Substitutions in a minibinder against a J domain-containing protein

The target was a J domain-containing protein from Pezizomycotina.

Target sequence: MSHLPPDPYKILGVHKDAQISEVRSAYKKLVLKCHPDKVQDPKLKLEKQDEFQRVQQAYELLSNDREREKYNNQSSSAPRCSGGEKGG

Starting minibinder sequence: DPPLSTRDMYLLGILEIIIEELEEARRNGEPVDIEEYREIFRETRELISPVGRRRYRRKAREVRRLLRELQ

Backbone model:
Amino acid sequence: MSHLPPDPYKILGVHKDAQISEVRSAYKKLVLKCHPDKVQDPKLKLEKQDEFQRVQQAYELLSNDREREKYNNQSSSAPRCSGGEKGG
Amino acid sequence: DPPLSTRDMYLLGILEIIIEELEEARRNGEPVDIEEYREIFRETRELISPVGRRRYRRKAREVRRLLRELQ
């Protein structure tokens, strides 16, 4: 079972070159705008809670240089797909 | 401390980030977008629940002090 986490750059909406200040800014804005107390629909509220957990995990990954570098190394390697052909 | 809701923990986490960023800017002598931090701080105040309020006030005092010093 693979251990690749979800794409934290996509979750936070930042570029892969984003500096820690951009990561922190994106995190603060997402937490405030996606706060579940602002949502009345119970189904959407549950989705927002899951979204908050993913945002928190993405922030923790990108705010830690070692974890961020580890993720980048895993994602920059050629993916291991089922025996498909590679090539132009 | 009693357990906080997930929402309140995220809001307090934002204040922690703000405090760290403002203290770093003060140490480095770097300019700070005061208005941006004030906007974020105000939004956290509107969202914090009564359960998290005491801990929020303590951190909020630090945020206000740092913003005043960096104006």
């Amino acid at each position: 079972m693979s251990h690749l986490p979800p794409d934290p750059y996509k979750i936070l909406g930042v570029h892969k070159d984003a500096q820690i200040s951009e990561v922190r800014s994106a995190y603060k804005k997402l937490v405030l705008k996606c706060h579940p107390d602002k949502v009345q629909d119970p189904k959407l509220k549950l989705e927002k809670q899951d979204e908050f957990q993913r945002v928190q995990q993405a922030y923790e990954l990108l705010s830690n240089d070692r974890e961020r570098e580890k993720y980048n190394n895993q994602s920059s390697s050629a993916p291991r797909c089922s025996g498909g052909e590679k090539g132009g | 401390d009693p357990p906080l809701s997930t929402r309140d923990m995220y809001l307090l986490g934002i204040l922690e980030i703000i405090i760290e960023e403002l203290e770093e800017a003060r140490r480095n002598g770097e300019p700070v977008d005061i208005e941006e931090y004030r906007e974020i701080f105000r939004e956290t105040r509107e969202l914090i629940s009564p359960v998290g309020r005491r801990r929020y006030r303590r951190k909020a005092r630090e945020v206000r002090r740092l913003l005043r010093e960096l104006q």

Every structure and binding outcome here was computed, and none was measured.

Relative to the starting design, Leu47→Phe was predicted to bind worse. Leu47, on the binder's second helix, had rested against the target's His35. With phenylalanine there was no reliable model of the complex, so a poor fit for the larger ring was only a guess. Leucine stayed.

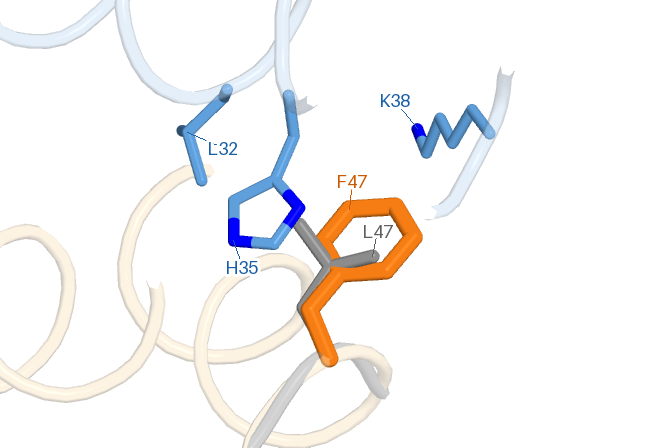
Leu47→Phe, overlaid on the earlier pose near target Leu32, His35 and Lys38, with the old side chain gray, the new one orange and target residues blue. The close-ups each come from a single predicted structure, whose polar contacts are dashed; some don't hold up in repeat predictions, and the text doesn't count them.

Benchmarked against the start, still the current lead, Glu21→His ranked far lower for predicted binding. Glu21, on the first helix, had touched the target's Arg24 and formed a salt bridge with its Lys28. The variant could not be placed with confidence, but removing a negative charge beside two basic residues was a plausible cost. Glutamate was retained.

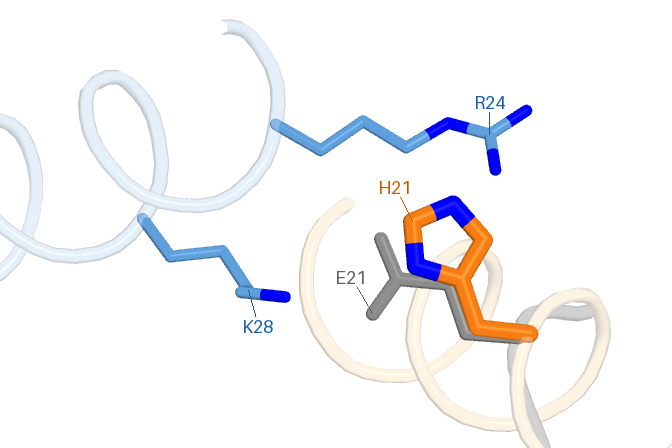
Glu21→His, overlaid on the earlier pose near target Arg24 and Lys28.

Tyr10→Ala, Ile18→Asn and Ile40→Tyr were evaluated together, and this binder was expected to bind more strongly than the current lead. Tyr10 had covered target Val31, Phe52 and Gln56, whereas alanine reached only Val31. Asn18 made a hydrogen bond to target Lys28, which isoleucine had merely grazed, and Tyr40 kept the existing contacts with target Lys28 and Leu32.

Elsewhere, the binder's Thr6 and Arg7 settled against target Phe52, while its Glu21 left target Arg24. A smaller residue 10 may have let the helix sit closer, though no substitution could be credited alone. All three were carried forward.

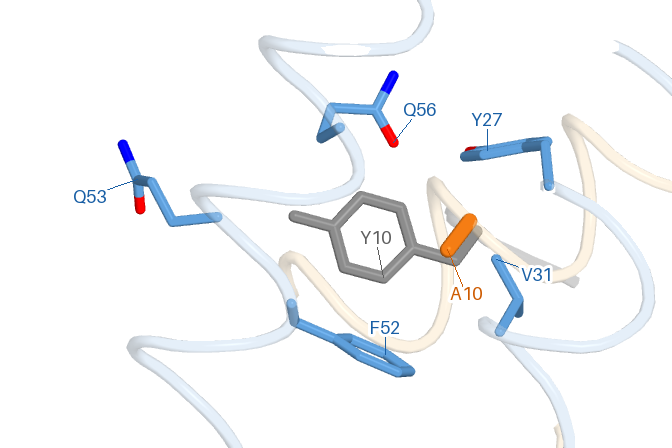
Tyr10→Ala with target Tyr27, Val31, Phe52, Gln53 and Gln56.

The variant with Arg7→Asn, Leu11→Trp and Glu20→His behaved as a compromised binder in the predictions. Position 7 traded a salt bridge with target Asp37 for a hydrogen bond and let go of target Phe52. Position 20 still touched target Arg24, but without its salt bridge. Trp11 added contact with target Val31 and a hydrogen bond to target His35, yet binder Ile14 and Glu43 lost target Leu32. The losses apparently outweighed the gains, and the set was dropped.

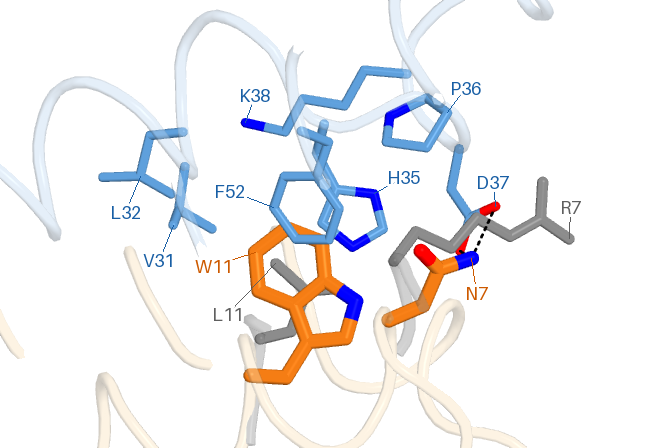
Arg7→Asn and Leu11→Trp with target Val31, His35, Pro36, Asp37 and Phe52.

Relative to the current lead, Ile14→Leu was predicted to bind worse. Ile14 lay against Lys28, Val31 and Leu32 on a target helix, and leucine touched all of these plus target Tyr27. The contacts alone did not explain the decline, although moving the side chain's branch outward may have spoiled a close fit. Isoleucine stayed.

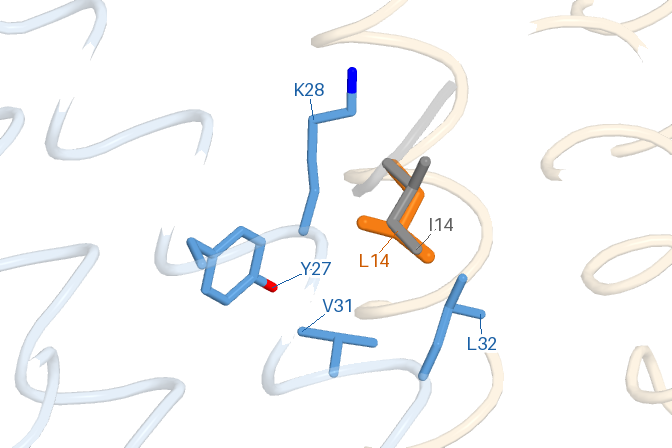
Ile14→Leu with target Tyr27, Lys28, Val31 and Leu32.

Set against the current lead, the variant with Tyr40→Glu and Glu43→Tyr ranked lower for computed binding. Glu40 replaced the ring's packing against target Lys28 with a salt bridge, and both positions still touched target Leu32. That lysine already had polar partners on the binder, so another may have added little, but the cause of the decline was unclear. Neither substitution was kept.

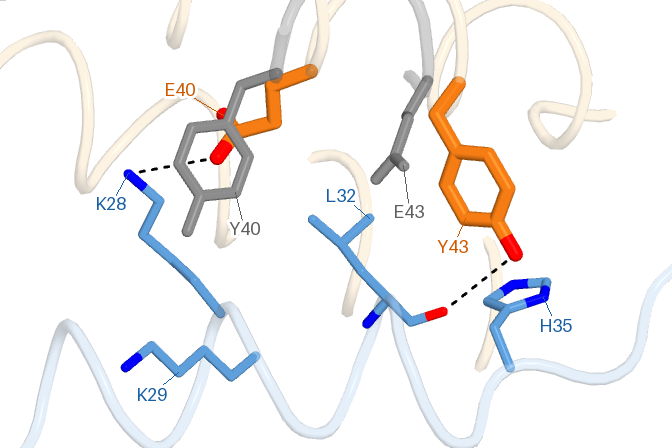
Tyr40→Glu and Glu43→Tyr with target Lys28, Lys29, Leu32 and His35.

Arg7→Tyr gave a binder modelled to bind more strongly than the current lead. Both side chains lay against the target's His35, Pro36 and Phe52, and tyrosine gave up the salt bridge to its Asp37. An aromatic ring probably suited this cluster of rings well enough to outweigh the lost charge pair. Tyr7 was carried forward.

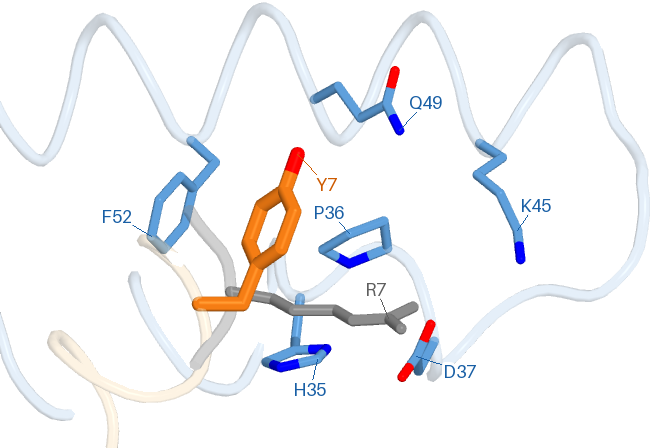
Arg7→Tyr with target His35, Pro36, Asp37 and Phe52.

The Ile14→Val variant was roughly equivalent to the current lead in predicted binding. Valine, one carbon smaller, held on to target Lys28 and Val31 but fell short of Leu32. Like isoleucine, it branches at the beta carbon, next to the backbone, which suggested that this shape mattered more than reach. The lead kept Ile14.

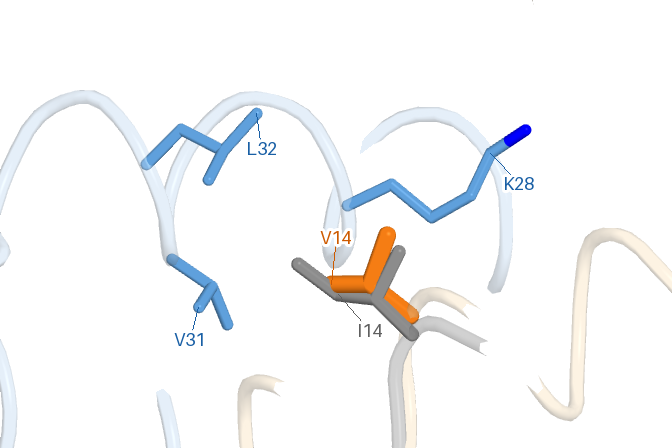
Ile14→Val with target Lys28, Val31 and Leu32.

Compared with the current lead, Leu11→Arg was expected to bind worse. Arginine exchanged leucine's contact with target His35 for a salt bridge to target Asp37. Binder Tyr7 also came away from His35, and binder Glu43 lost a salt bridge to target Lys38, although binder Leu47 gained target Leu32. Covering His35 seemed more valuable than pairing with Asp37, and Leu11 remained.

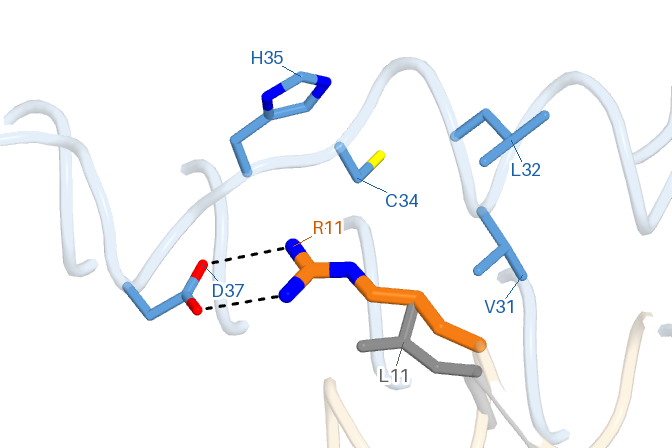
Leu11→Arg with target Val31, Leu32, Cys34, His35 and Asp37.

Benchmarked against the current lead, the combination of Leu11→Pro, Ile14→Trp and Ile17→Met ranked far lower for predicted binding. Leu11 and Ile14 had covered the target from Lys28 to His35, and Ile17 had met its Arg24, Tyr27, Lys28 and Tyr59. No trustworthy bound arrangement emerged. Proline may have disrupted the first helix while the other changes reshaped its binding face, but their effects could not be separated. All were discarded.

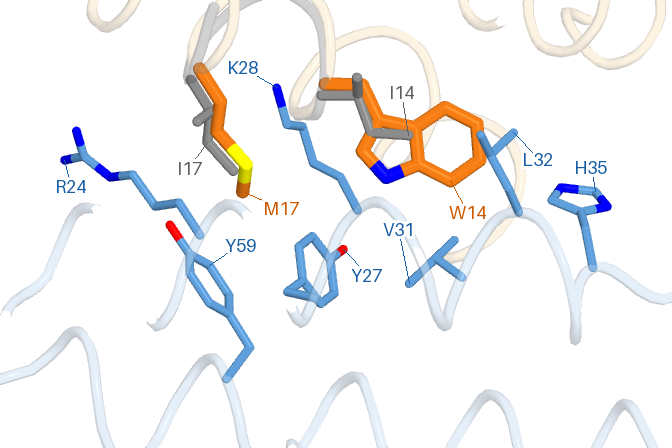
Ile17→Met and Ile14→Trp with target Arg24, Tyr27, Lys28, Val31, Leu32 and Tyr59.

With Asp1→Ser, the binder was computed to bind more strongly than the current lead. This position sat in the loop at the binder's amino terminus, and neither residue made a lasting contact with the target, so the interface offered no explanation. Ser1 was carried forward.

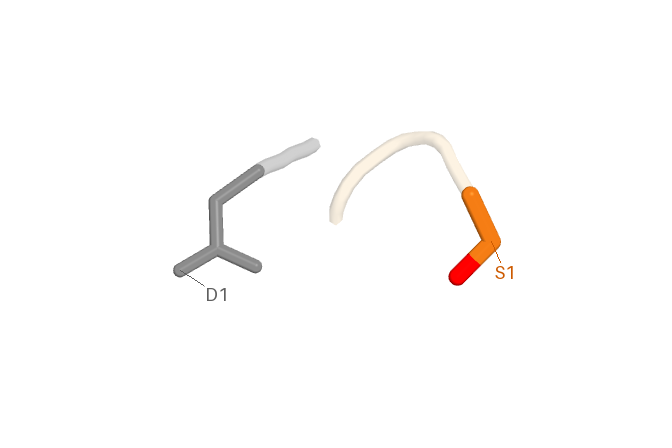
Asp1→Ser, with the old binder overlaid on the new pose and no target residue near enough to draw.

The Thr6→Val variant behaved much like the current lead in modelled binding. Threonine had only brushed target Phe52, and valine, with a methyl in place of the hydroxyl, made fuller contact. That extra nonpolar contact apparently counted for little, and threonine was left in place.

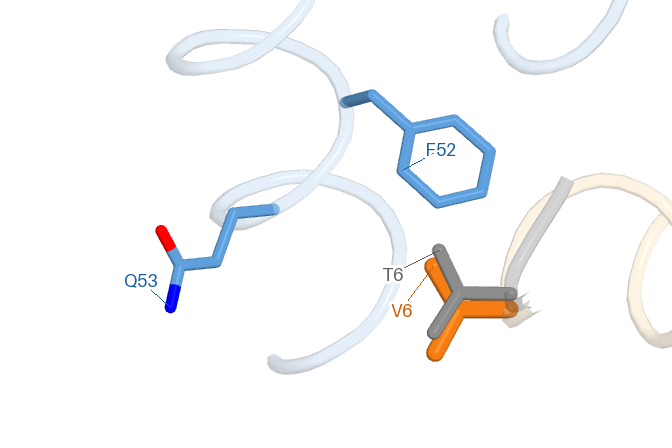
Thr6→Val with target Phe52 and Gln53.

Relative to the current lead, Ile14→Met was predicted to bind far worse. Methionine touched the same target residues, Lys28, Val31 and Leu32, so its partners did not account for the drop. A flexible, unbranched chain may have filled this site less snugly than the compact isoleucine or valine. It was not adopted.

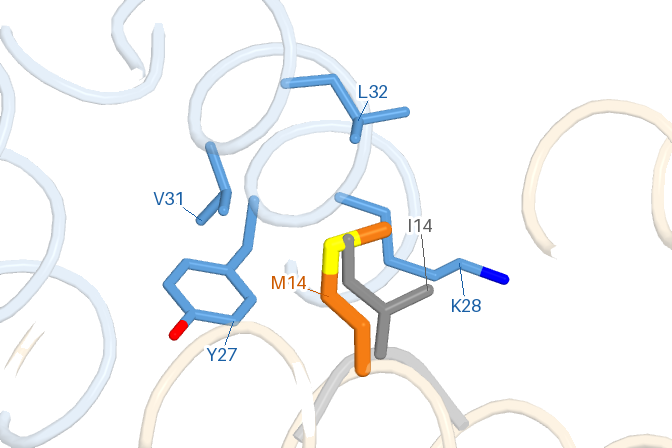
Ile14→Met with target Tyr27, Lys28, Val31 and Leu32.

Against the current lead, the variant with Tyr7→Met and Tyr40→Trp ranked lower for expected binding. Met7 preserved the contacts with target His35, Pro36 and Phe52, while Trp40 kept target Leu32 but lost Lys28. On the binder's first helix, Ala10 lost target Val31, Ile14 exchanged target Leu32 for Tyr27, and Ile17 lost target Lys28. Either substitution could have shifted the helix, and both were set aside.

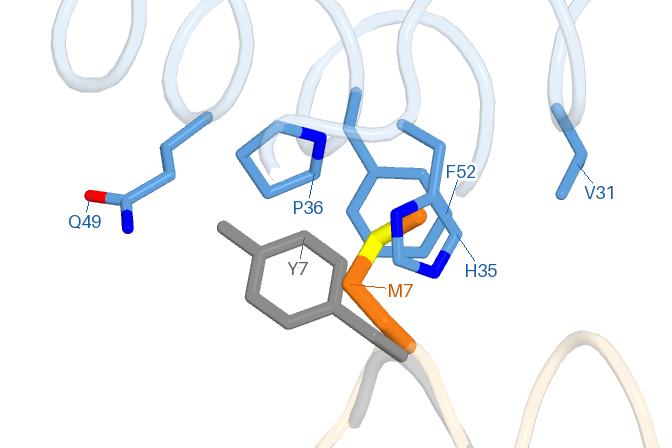
Tyr7→Met with target Val31, His35, Pro36, Gln49 and Phe52.

Ile14→Trp was evaluated alone, and this binder was modelled to bind far more weakly than the current lead. Tryptophan still met target Lys28 and Leu32, and even made a hydrogen bond to the Lys28 backbone, but it lost Val31. Binder Ala10 also left target Val31, and binder Glu43 left target Leu32. The bulky ring probably wedged the surfaces apart. Isoleucine again stayed.

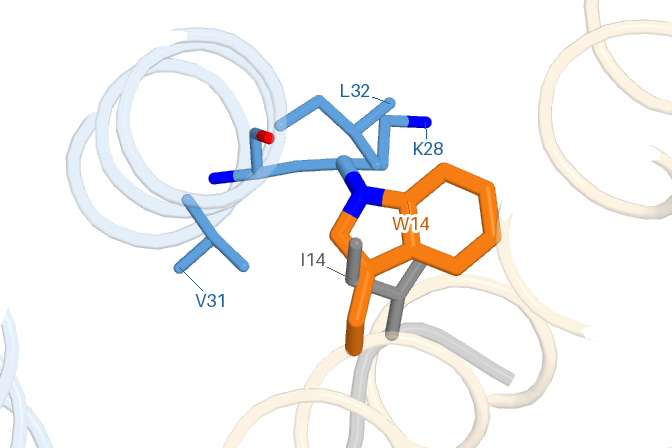
Ile14→Trp with target Lys28, Val31 and Leu32.

The variant with Thr6→Lys and Tyr40→Asn behaved as an improved binder in the predictions. Lys6 lay against target Phe52, which threonine had hardly reached, whereas Asn40 only skimmed target Lys28 and Leu32, where tyrosine had packed. Lysine's long hydrocarbon stem may have helped, although valine's contact with Phe52 had brought no gain. A smaller residue 40 might also have eased the fit. Neither effect was isolated, and both substitutions were carried forward.

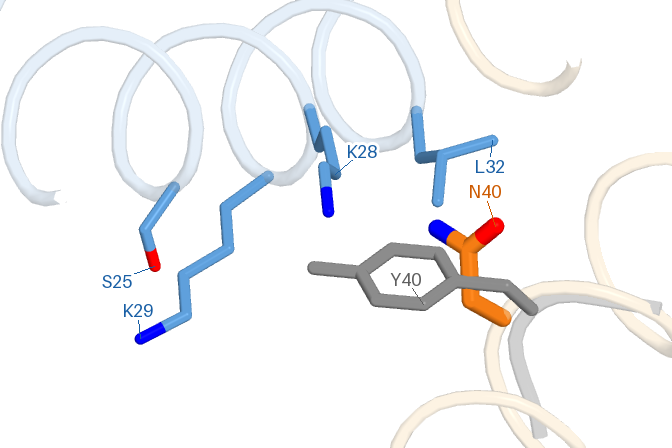
Tyr40→Asn with target Ser25, Lys28, Lys29 and Leu32.

Compared with the current lead, Leu47→Gln was predicted to bind worse. Glutamine kept leucine's contacts with target His35 and Lys38, and both touched target Leu32 and hydrogen-bonded to its backbone. However, binder Leu11 lost target His35 and binder Ile14 lost target Leu32. The new bond seemed to come at the expense of nonpolar packing nearby, and Leu47 was retained.

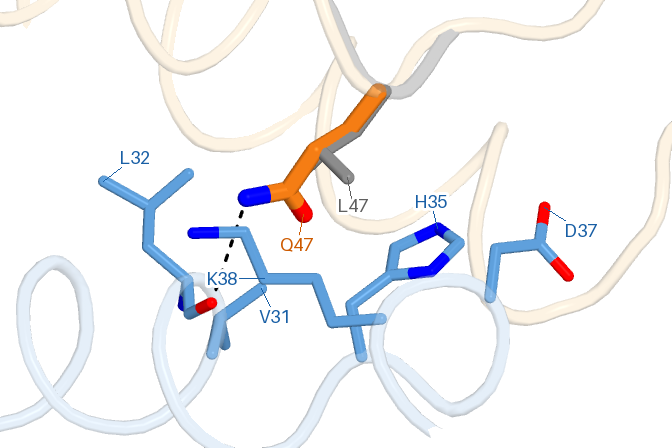
Leu47→Gln with target Val31, Leu32, His35, Asp37 and Lys38.

The best design overall differed from the start by Asp1→Ser, Thr6→Lys, Arg7→Tyr, Tyr10→Ala, Ile18→Asn and Ile40→Asn. It ranked far above the start for predicted binding, and its interface was modelled with confidence.

Final sequence: SPPLSKYDMALLGILEINIEELEEARRNGEPVDIEEYRENFRETRELISPVGRRRYRRKAREVRRLLRELQ

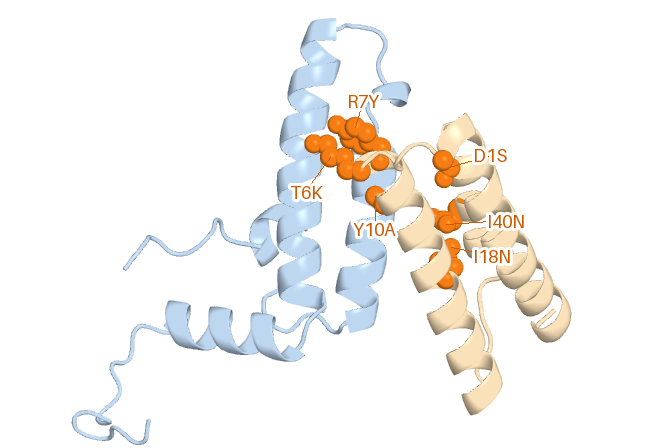
The final complex, with the target pale blue, the binder pale orange and the side chains that differ from the start as orange spheres.

Taken together, the predictions favored a binder whose first helix carried most of the interface. At its center, position 14 needed a compact, beta-branched side chain, isoleucine or valine, against target Lys28 and Val31. Beside it, Ile17 covered target Arg24, Tyr27, Lys28 and Tyr59, though it was never varied alone. Toward one end, the preference was for tyrosine at 7, against target His35, Pro36 and Phe52, and for leucines at 11 and 47 around His35. Toward the other, it was for acidic residues, with Glu21 paired to target Lys28 and, on less direct evidence, Glu20 to target Arg24.

The predictions also favored Lys6 and a small Ala10 against target Phe52, Asn18 hydrogen-bonded to target Lys28, and Asn40, but only as parts of combinations. Ser1 helped for no visible reason. The things to avoid were leucine, methionine or tryptophan at 14, histidine in place of the acid at 21, arginine at 11, phenylalanine or glutamine at 47, and probably proline within the first helix. A new salt bridge or hydrogen bond did not improve predicted binding when packing against the target's Val31, Leu32 or His35 was lost along the way.